# Redesigning a nanobody against an Aha1-like domain protein

The target is an Activator of Hsp90 ATPase homologue 1/2-like C-terminal domain-containing protein from Alphaproteobacteria.

Target sequence: MSQILNLNLEEFYPHPLERVWQALTDPAAISEWLMPCDFQPVVGHKFTIRGNATENWRGFTHCEVLTLEAPTLMEWLWESTDIEEPTRVSFELQSFQGGTKLSLRHTGTTTRKDIESLSSGWPQKLRQLKELLFNLEC

Starting nanobody, numbered sequentially along the chain: QVQLVESGGGLVQAGGSLRLSCAASGIDFSYLIVAWYRQDPGKQRALVARILGASLIRYDDSVKGRFTISRDNAKNTVHLQMNSLKPEDTAVYYCNALSIGLGLDYWGQGTQVTVSS

Predicted structure:
Amino acid sequence: MSQILNLNLEEFYPHPLERVWQALTDPAAISEWLMPCDFQPVVGHKFTIRGNATENWRGFTHCEVLTLEAPTLMEWLWESTDIEEPTRVSFELQSFQGGTKLSLRHTGTTTRKDIESLSSGWPQKLRQLKELLFNLEC
Amino acid sequence: QVQLVESGGGLVQAGGSLRLSCAASGIDFSYLIVAWYRQDPGKQRALVARILGASLIRYDDSVKGRFTISRDNAKNTVHLQMNSLKPEDTAVYYCNALSIGLGLDYWGQGTQVTVSS
């Protein structure tokens, strides 16, 4: 059954906006905080995120870079299922209180299992980005 | 089998330059966090420089402006260009390769750098 996906998350990173942007968009950094993949920061670049399949995820997601407006906005198409149209995820950065606020929005129409997977997965990945930035600073 | 091999150490006069290289086999360096550490006699290893990807670079304050870390992904190597060397830079220099996500943490055997007055 198709359901509406409307996920909105915010996270604060106590690092300069440019540093957060570099970690968010660097191909090697993405492999650390998100998952190993062949991402490149180029509009129209297609890449695939691969991992171990779970009850709620087939084990791979096809993506395409839709928008890249350095240093504040990146958007991807996100295709986690064979059945539904791709969804859209955006990462938006804003300078905030001596650091950086990241707003993640993931919207579209997809399956209930995909919504459950995304809703639990994105908070974990944003925490991994925080850990990466902390380790790189030290 | 993963191996990190440092090279380029040696004896140099103060004010001189050396270029260290860390070559990896058995693992692809291009997606790893790679760092140079140095160890003074009787002390713990200390970070000199760290690189992830193209531009996520950090230097210890004592080497900023004198040392440059860089990577050559085609050759699976990372370099440390050391300019304006001082006797205080005398140490064993170690290459470290790390992935937090994969739980990988590899070290080379070290290369001696000696800077004479």

All structures and binding effects here come from computation rather than measurement.

Round 1. S55T/R58Y/I100F likely makes the binder much tighter than the starting design. In CDR2, S55 only grazes the target, whereas T55 rests against target Q22 and hydrogen-bonds to D26. R58 reaches target E137 and C138; Y58 instead hydrogen-bonds to R19 and lies across R19, L136 and E137. In CDR3, F100 keeps isoleucine's contacts with target E32 and N135 and adds L132. Covering those leucines with rings plausibly helps, though no change is tested alone. All three carry forward as the running best.

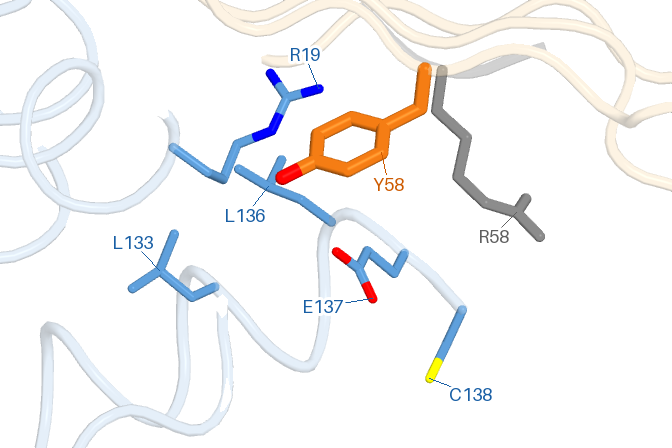
R58Y beside target R19, L136 and E137, with the old side chain gray, the new one orange and target residues blue. Dashes in these pictures mark polar contacts in a single prediction; the text counts only contacts that most of the models share.

Round 2. The Y31E/Y58W form is predicted to perform worse than the running best. In CDR1, Y31 leans on target P27 and A28, while glutamate merely brushes the surface near target E32, where like charges may repel. W58 keeps target E137 but loses R19 and L136, suggesting that a larger ring fits less well. The running best stands.

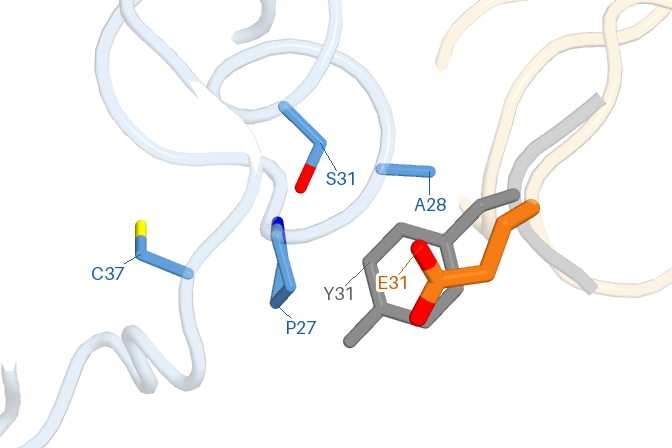
Y31E near target P27, A28 and S31.

Round 3. Applied to the running best, Y31K/R50M/I57W strongly disfavors predicted binding. The model cannot place this variant reliably, so only the old contacts offer clues. Binder R50, in CDR2, hydrogen-bonds to the backbone of target N135, L136 and C138, which methionine's side chain cannot reproduce. Y31's ring also goes, while I57 holds target R19 through its backbone alone.

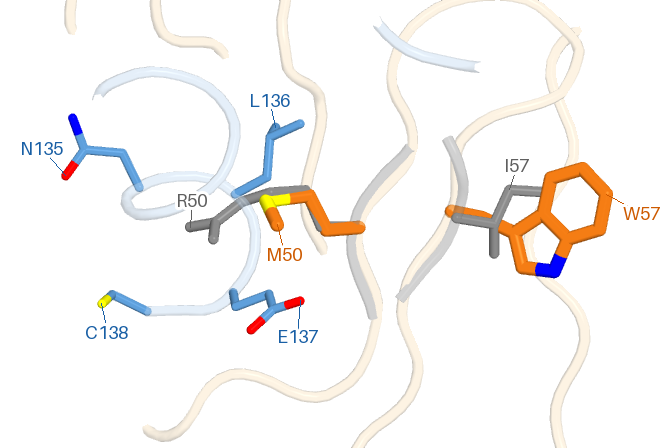
R50M/I57W laid onto the earlier pose, with target N135, L136, E137 and C138.

Round 4. Per the model, S30I/F100S probably impairs recognition severely. Binder position 30 only skims target A28 with either side chain. S100, however, gives up phenylalanine's contact with target L132 and N135 and its backbone hydrogen bond to E32, and binder Y31 slips off P27. The lost ring is the likelier cause, since serine is too small to cover that patch.

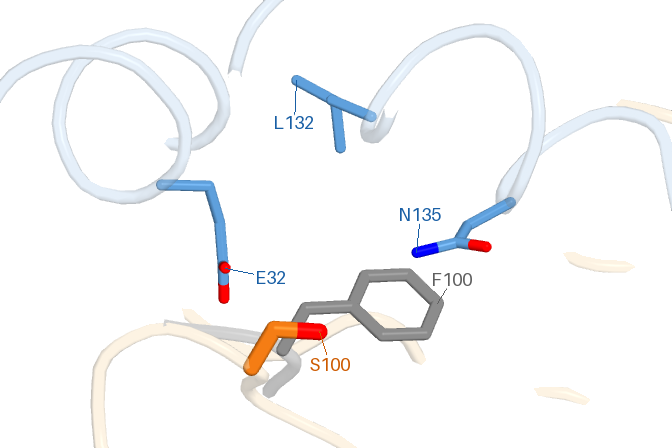
F100S facing target E32, L132 and N135.

Round 5. With G53K/L56W/G101Y, the binder is expected to hold the target far less strongly. No dependable complex emerges. In the running best, G53 sits close to target D26 and A28, L56 nestles among R19, Q22, A23 and L136, and G101 bonds to E32 through its backbone. Each change adds considerable bulk, so crowding is a reasonable guess.

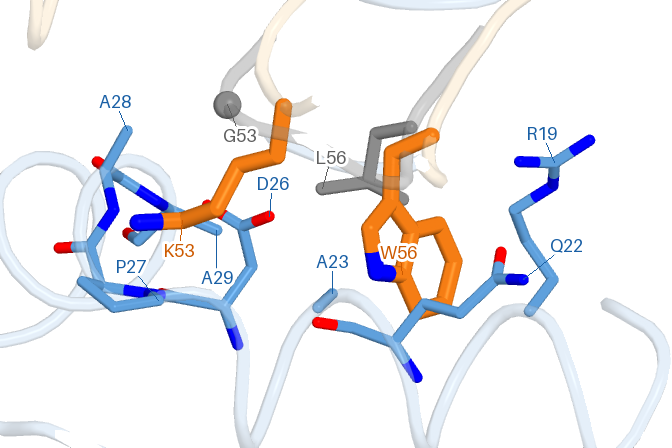
L56W/G53K laid onto the earlier pose, with target R19, Q22, A23, D26 and A28.

Round 6. R50L/Y58L likely leaves the binder much looser than the running best. L50 still touches target L136 but cannot make arginine's hydrogen bonds. L58 settles against target E137 and C138, abandoning R19 and L136, and binder F100 loses L132. Hydrophobic contact alone seems a poor substitute for these polar anchors.

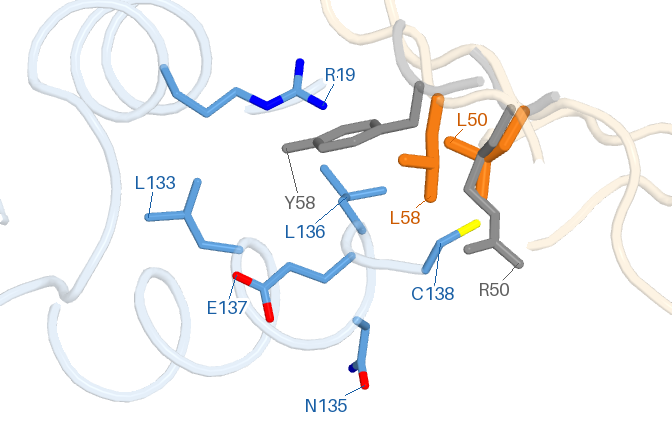
Y58L/R50L near target R19, N135, L136, E137 and C138.

Round 7. The L56A/Y58G form performs far worse than the running best in the prediction, and its placement is uncertain. Binder L56 and Y58 both cover target R19 and L136. Trimming them together probably leaves that surface exposed, and it removes tyrosine's hydrogen-bonding hydroxyl too.

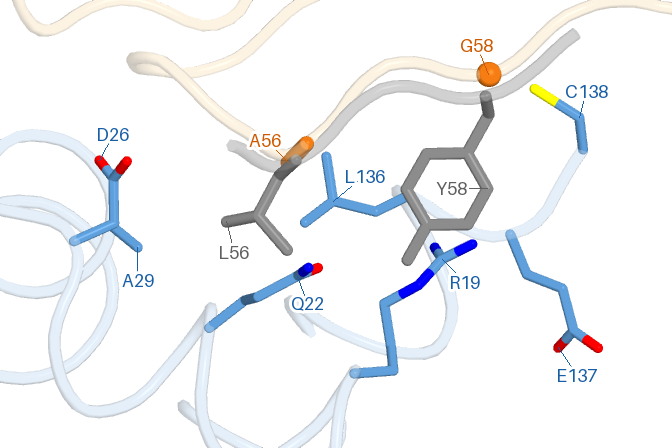
L56A/Y58G near target R19, Q22, L136 and E137.

Round 8. S30V/G53Y heavily disfavors modelled binding. There is no trustworthy new structure, and both original residues touch the target only lightly, around A28, so lost contacts explain little. Tyrosine may not fit at binder position 53, or CDR2 may need glycine's backbone freedom there.

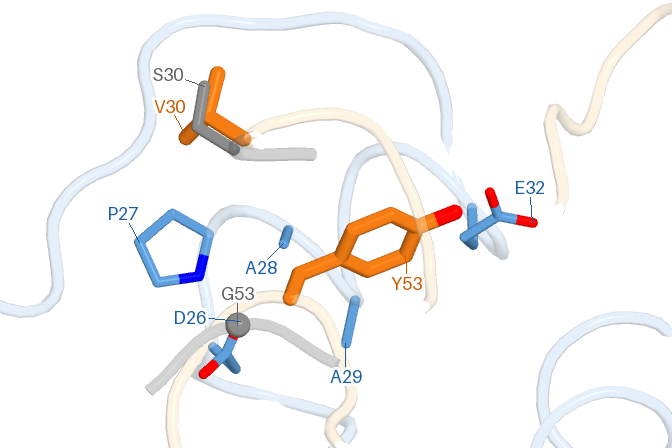
G53Y/S30V laid onto the earlier pose, with target D26, P27, A28 and A29.

Round 9. According to the model, Y31F/A54H/L56W probably weakens recognition sharply. F31 shifts from target P27 and A28 to S31, and H54 makes no lasting contact, forfeiting alanine's backbone hydrogen bond to D26. W56 keeps leucine's partners and adds a bond to target D26, but binder I33, L52 and T55 lose L136, L132 and Q22 respectively. Despite small gains at target E32, the loops appear less well seated.

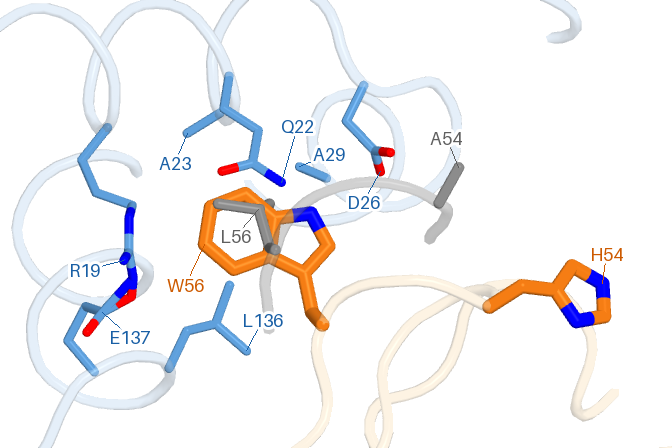
L56W/A54H near target R19, Q22, A23, D26 and L136.

Round 10. Given R50G/A54L/S99R, the binder is predicted to bind much less strongly. The model finds no convincing arrangement. Glycine erases R50's side-chain bonds, leucine enlarges a position whose backbone meets target D26, and arginine replaces the CDR3 serine that hydrogen-bonds to target E32. Offering E32 an opposite charge does not rescue this combination.

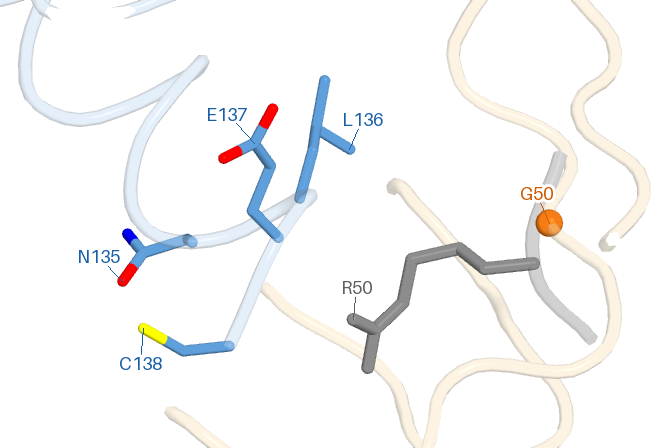
R50G beside target N135, L136, E137 and C138.

Round 11. I33P/R50L likely gives a far looser binder than the running best, with no well-defined complex. Binder I33, in CDR1, and R50 both contact target L136. Leucine again removes arginine's hydrogen bonds, and proline, which lacks a backbone NH, may also distort the nanobody locally.

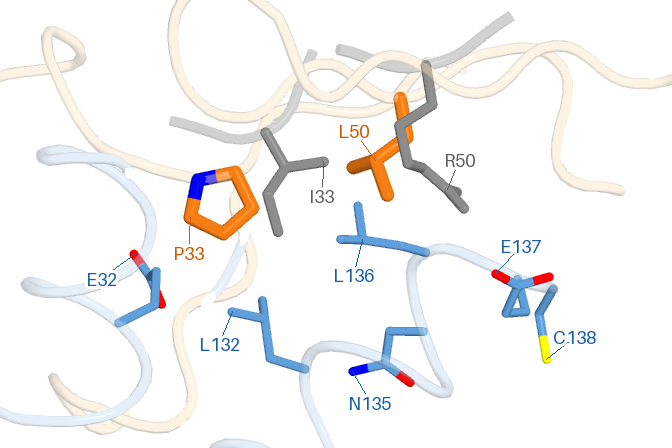
R50L/I33P near target E32, L132, N135 and L136.

Round 12. The I33L/S99N/F100W form is computed to perform much worse than the running best. These changes look conservative, yet the variant cannot be positioned with confidence. The original residues meet target L136, E32, L132 and N135, and that patch may be sensitive to shape as well as chemistry. The responsible change cannot be identified.

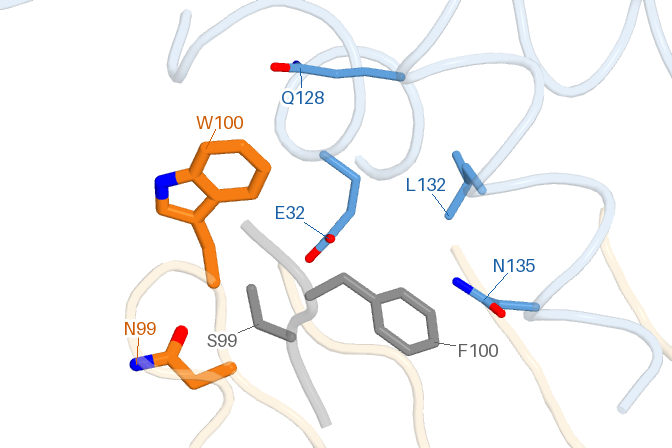
F100W/S99N laid onto the earlier pose, with target E32, L132 and N135.

Round 13. On the running best, R50K/A54S/T55E disfavors predicted binding. K50 retains bonds to the backbone of target N135 and C138 but loses L136, so lysine only partly mimics arginine. S54 and E55 both lose their hydrogen bonds to target D26, and E55, still against Q22, brings a negative charge near that aspartate. Binder L56 gains contact with D26, while F100 loses L132.

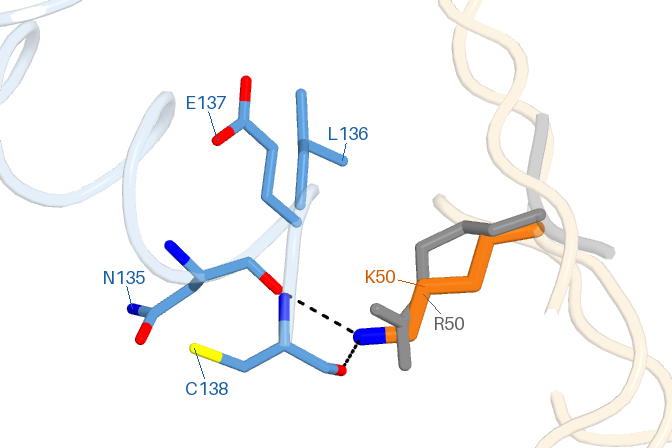
R50K beside target N135, L136, E137 and C138.

Round 14. The model suggests that L52I/L56I/Y58H greatly impairs recognition. In CDR2, I52 loses target A28, I56 trades R19 for D26, and H58 keeps L136 and E137 but no longer reaches R19. Binder I33 and T55 also come away from target L136 and Q22. Leaving R19 without side-chain partners may contribute, as may isoleucine's different branching.

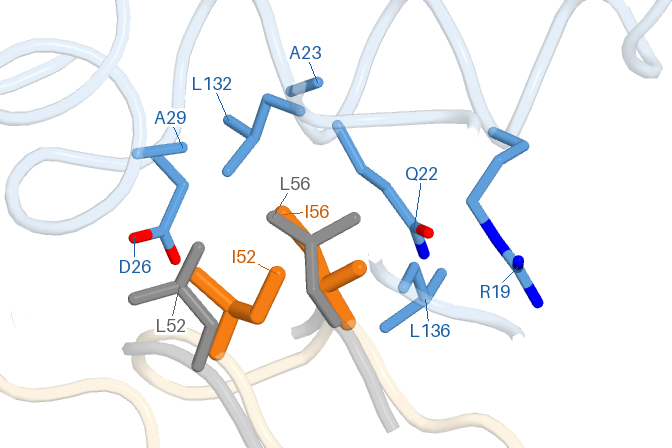
L56I/L52I near target R19, Q22, A23, A29, L132 and L136.

Round 15. With S30T/L52F, the binder is expected to grip far less strongly. T30 grazes target A28 just as serine does. F52 keeps leucine's contacts with target A28, A29, L132 and L136, and adds E32. The contacts do not explain the drop, though a rigid ring might strain this central site.

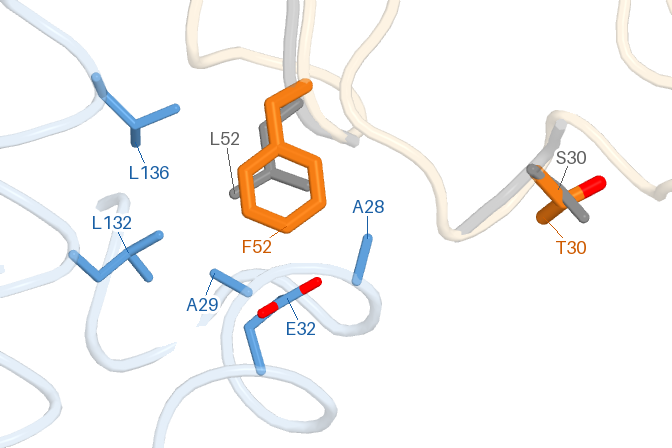
L52F/S30T near target A28, A29, E32, L132 and L136.

Round 16. I57L/G101A likely makes the binder tighter than the running best. L57 preserves isoleucine's backbone hydrogen bond to target R19. A101 keeps glycine's backbone bond to target E32 and adds a methyl group against it. That extra contact, or a stiffer CDR3, could explain the gain, but L57 may contribute too. Both changes carry forward.

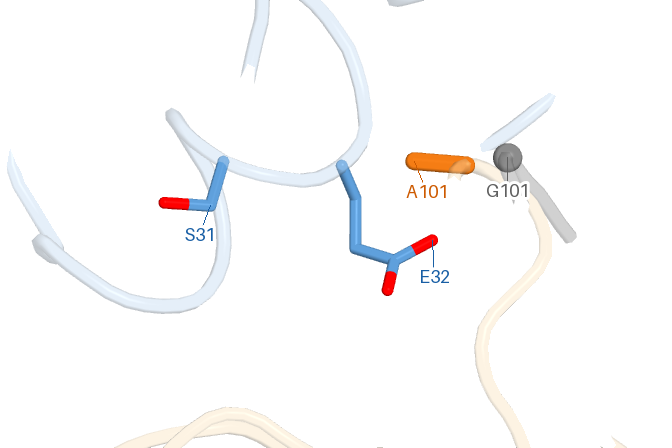
G101A beside target S31 and E32.

The best design overall is S55T/I57L/R58Y/I100F/G101A. It is predicted to bind far better than the start, with a confidently modelled interface.

Final sequence: QVQLVESGGGLVQAGGSLRLSCAASGIDFSYLIVAWYRQDPGKQRALVARILGATLLYYDDSVKGRFTISRDNAKNTVHLQMNSLKPEDTAVYYCNALSFALGLDYWGQGTQVTVSS

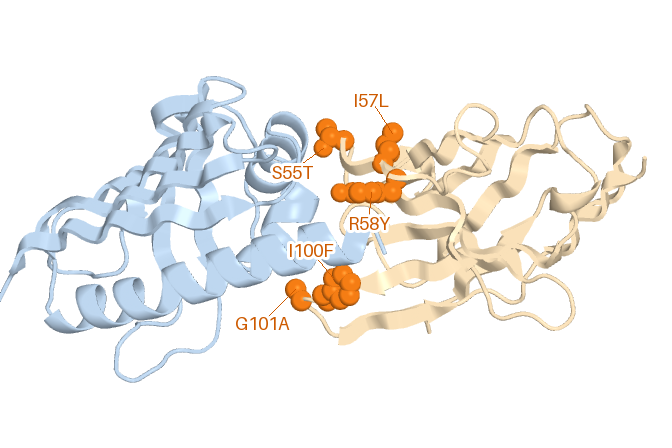
The whole final complex, with the target pale blue, the binder pale orange and side chains that differ from the start as orange spheres.

So what does this target want? The predictions favor a close hydrophobic fit around its A28, A29, L132 and L136, supplied by binder I33, L52 and F100, with Y31 covering target P27 and A28. They favor leucine at binder position 56 against target R19, Q22 and A23, and tyrosine at 58 to both cover and hydrogen-bond to R19.

The preferred polar anchors are binder R50 for the target backbone at N135 and L136, T55 for D26, and S99 for E32. The backbones of binder A54, L57, F100 and A101 supply further bonds, with small side chains favored at 53, 54 and 101.

The predictions argue against replacing binder R50, stripping the rings from 31, 58 or 100, adding bulk at 52, 53, 54 or 56, and placing acidic residues near target D26 or E32. Every round combines changes, so these preferences are inferences about individual positions.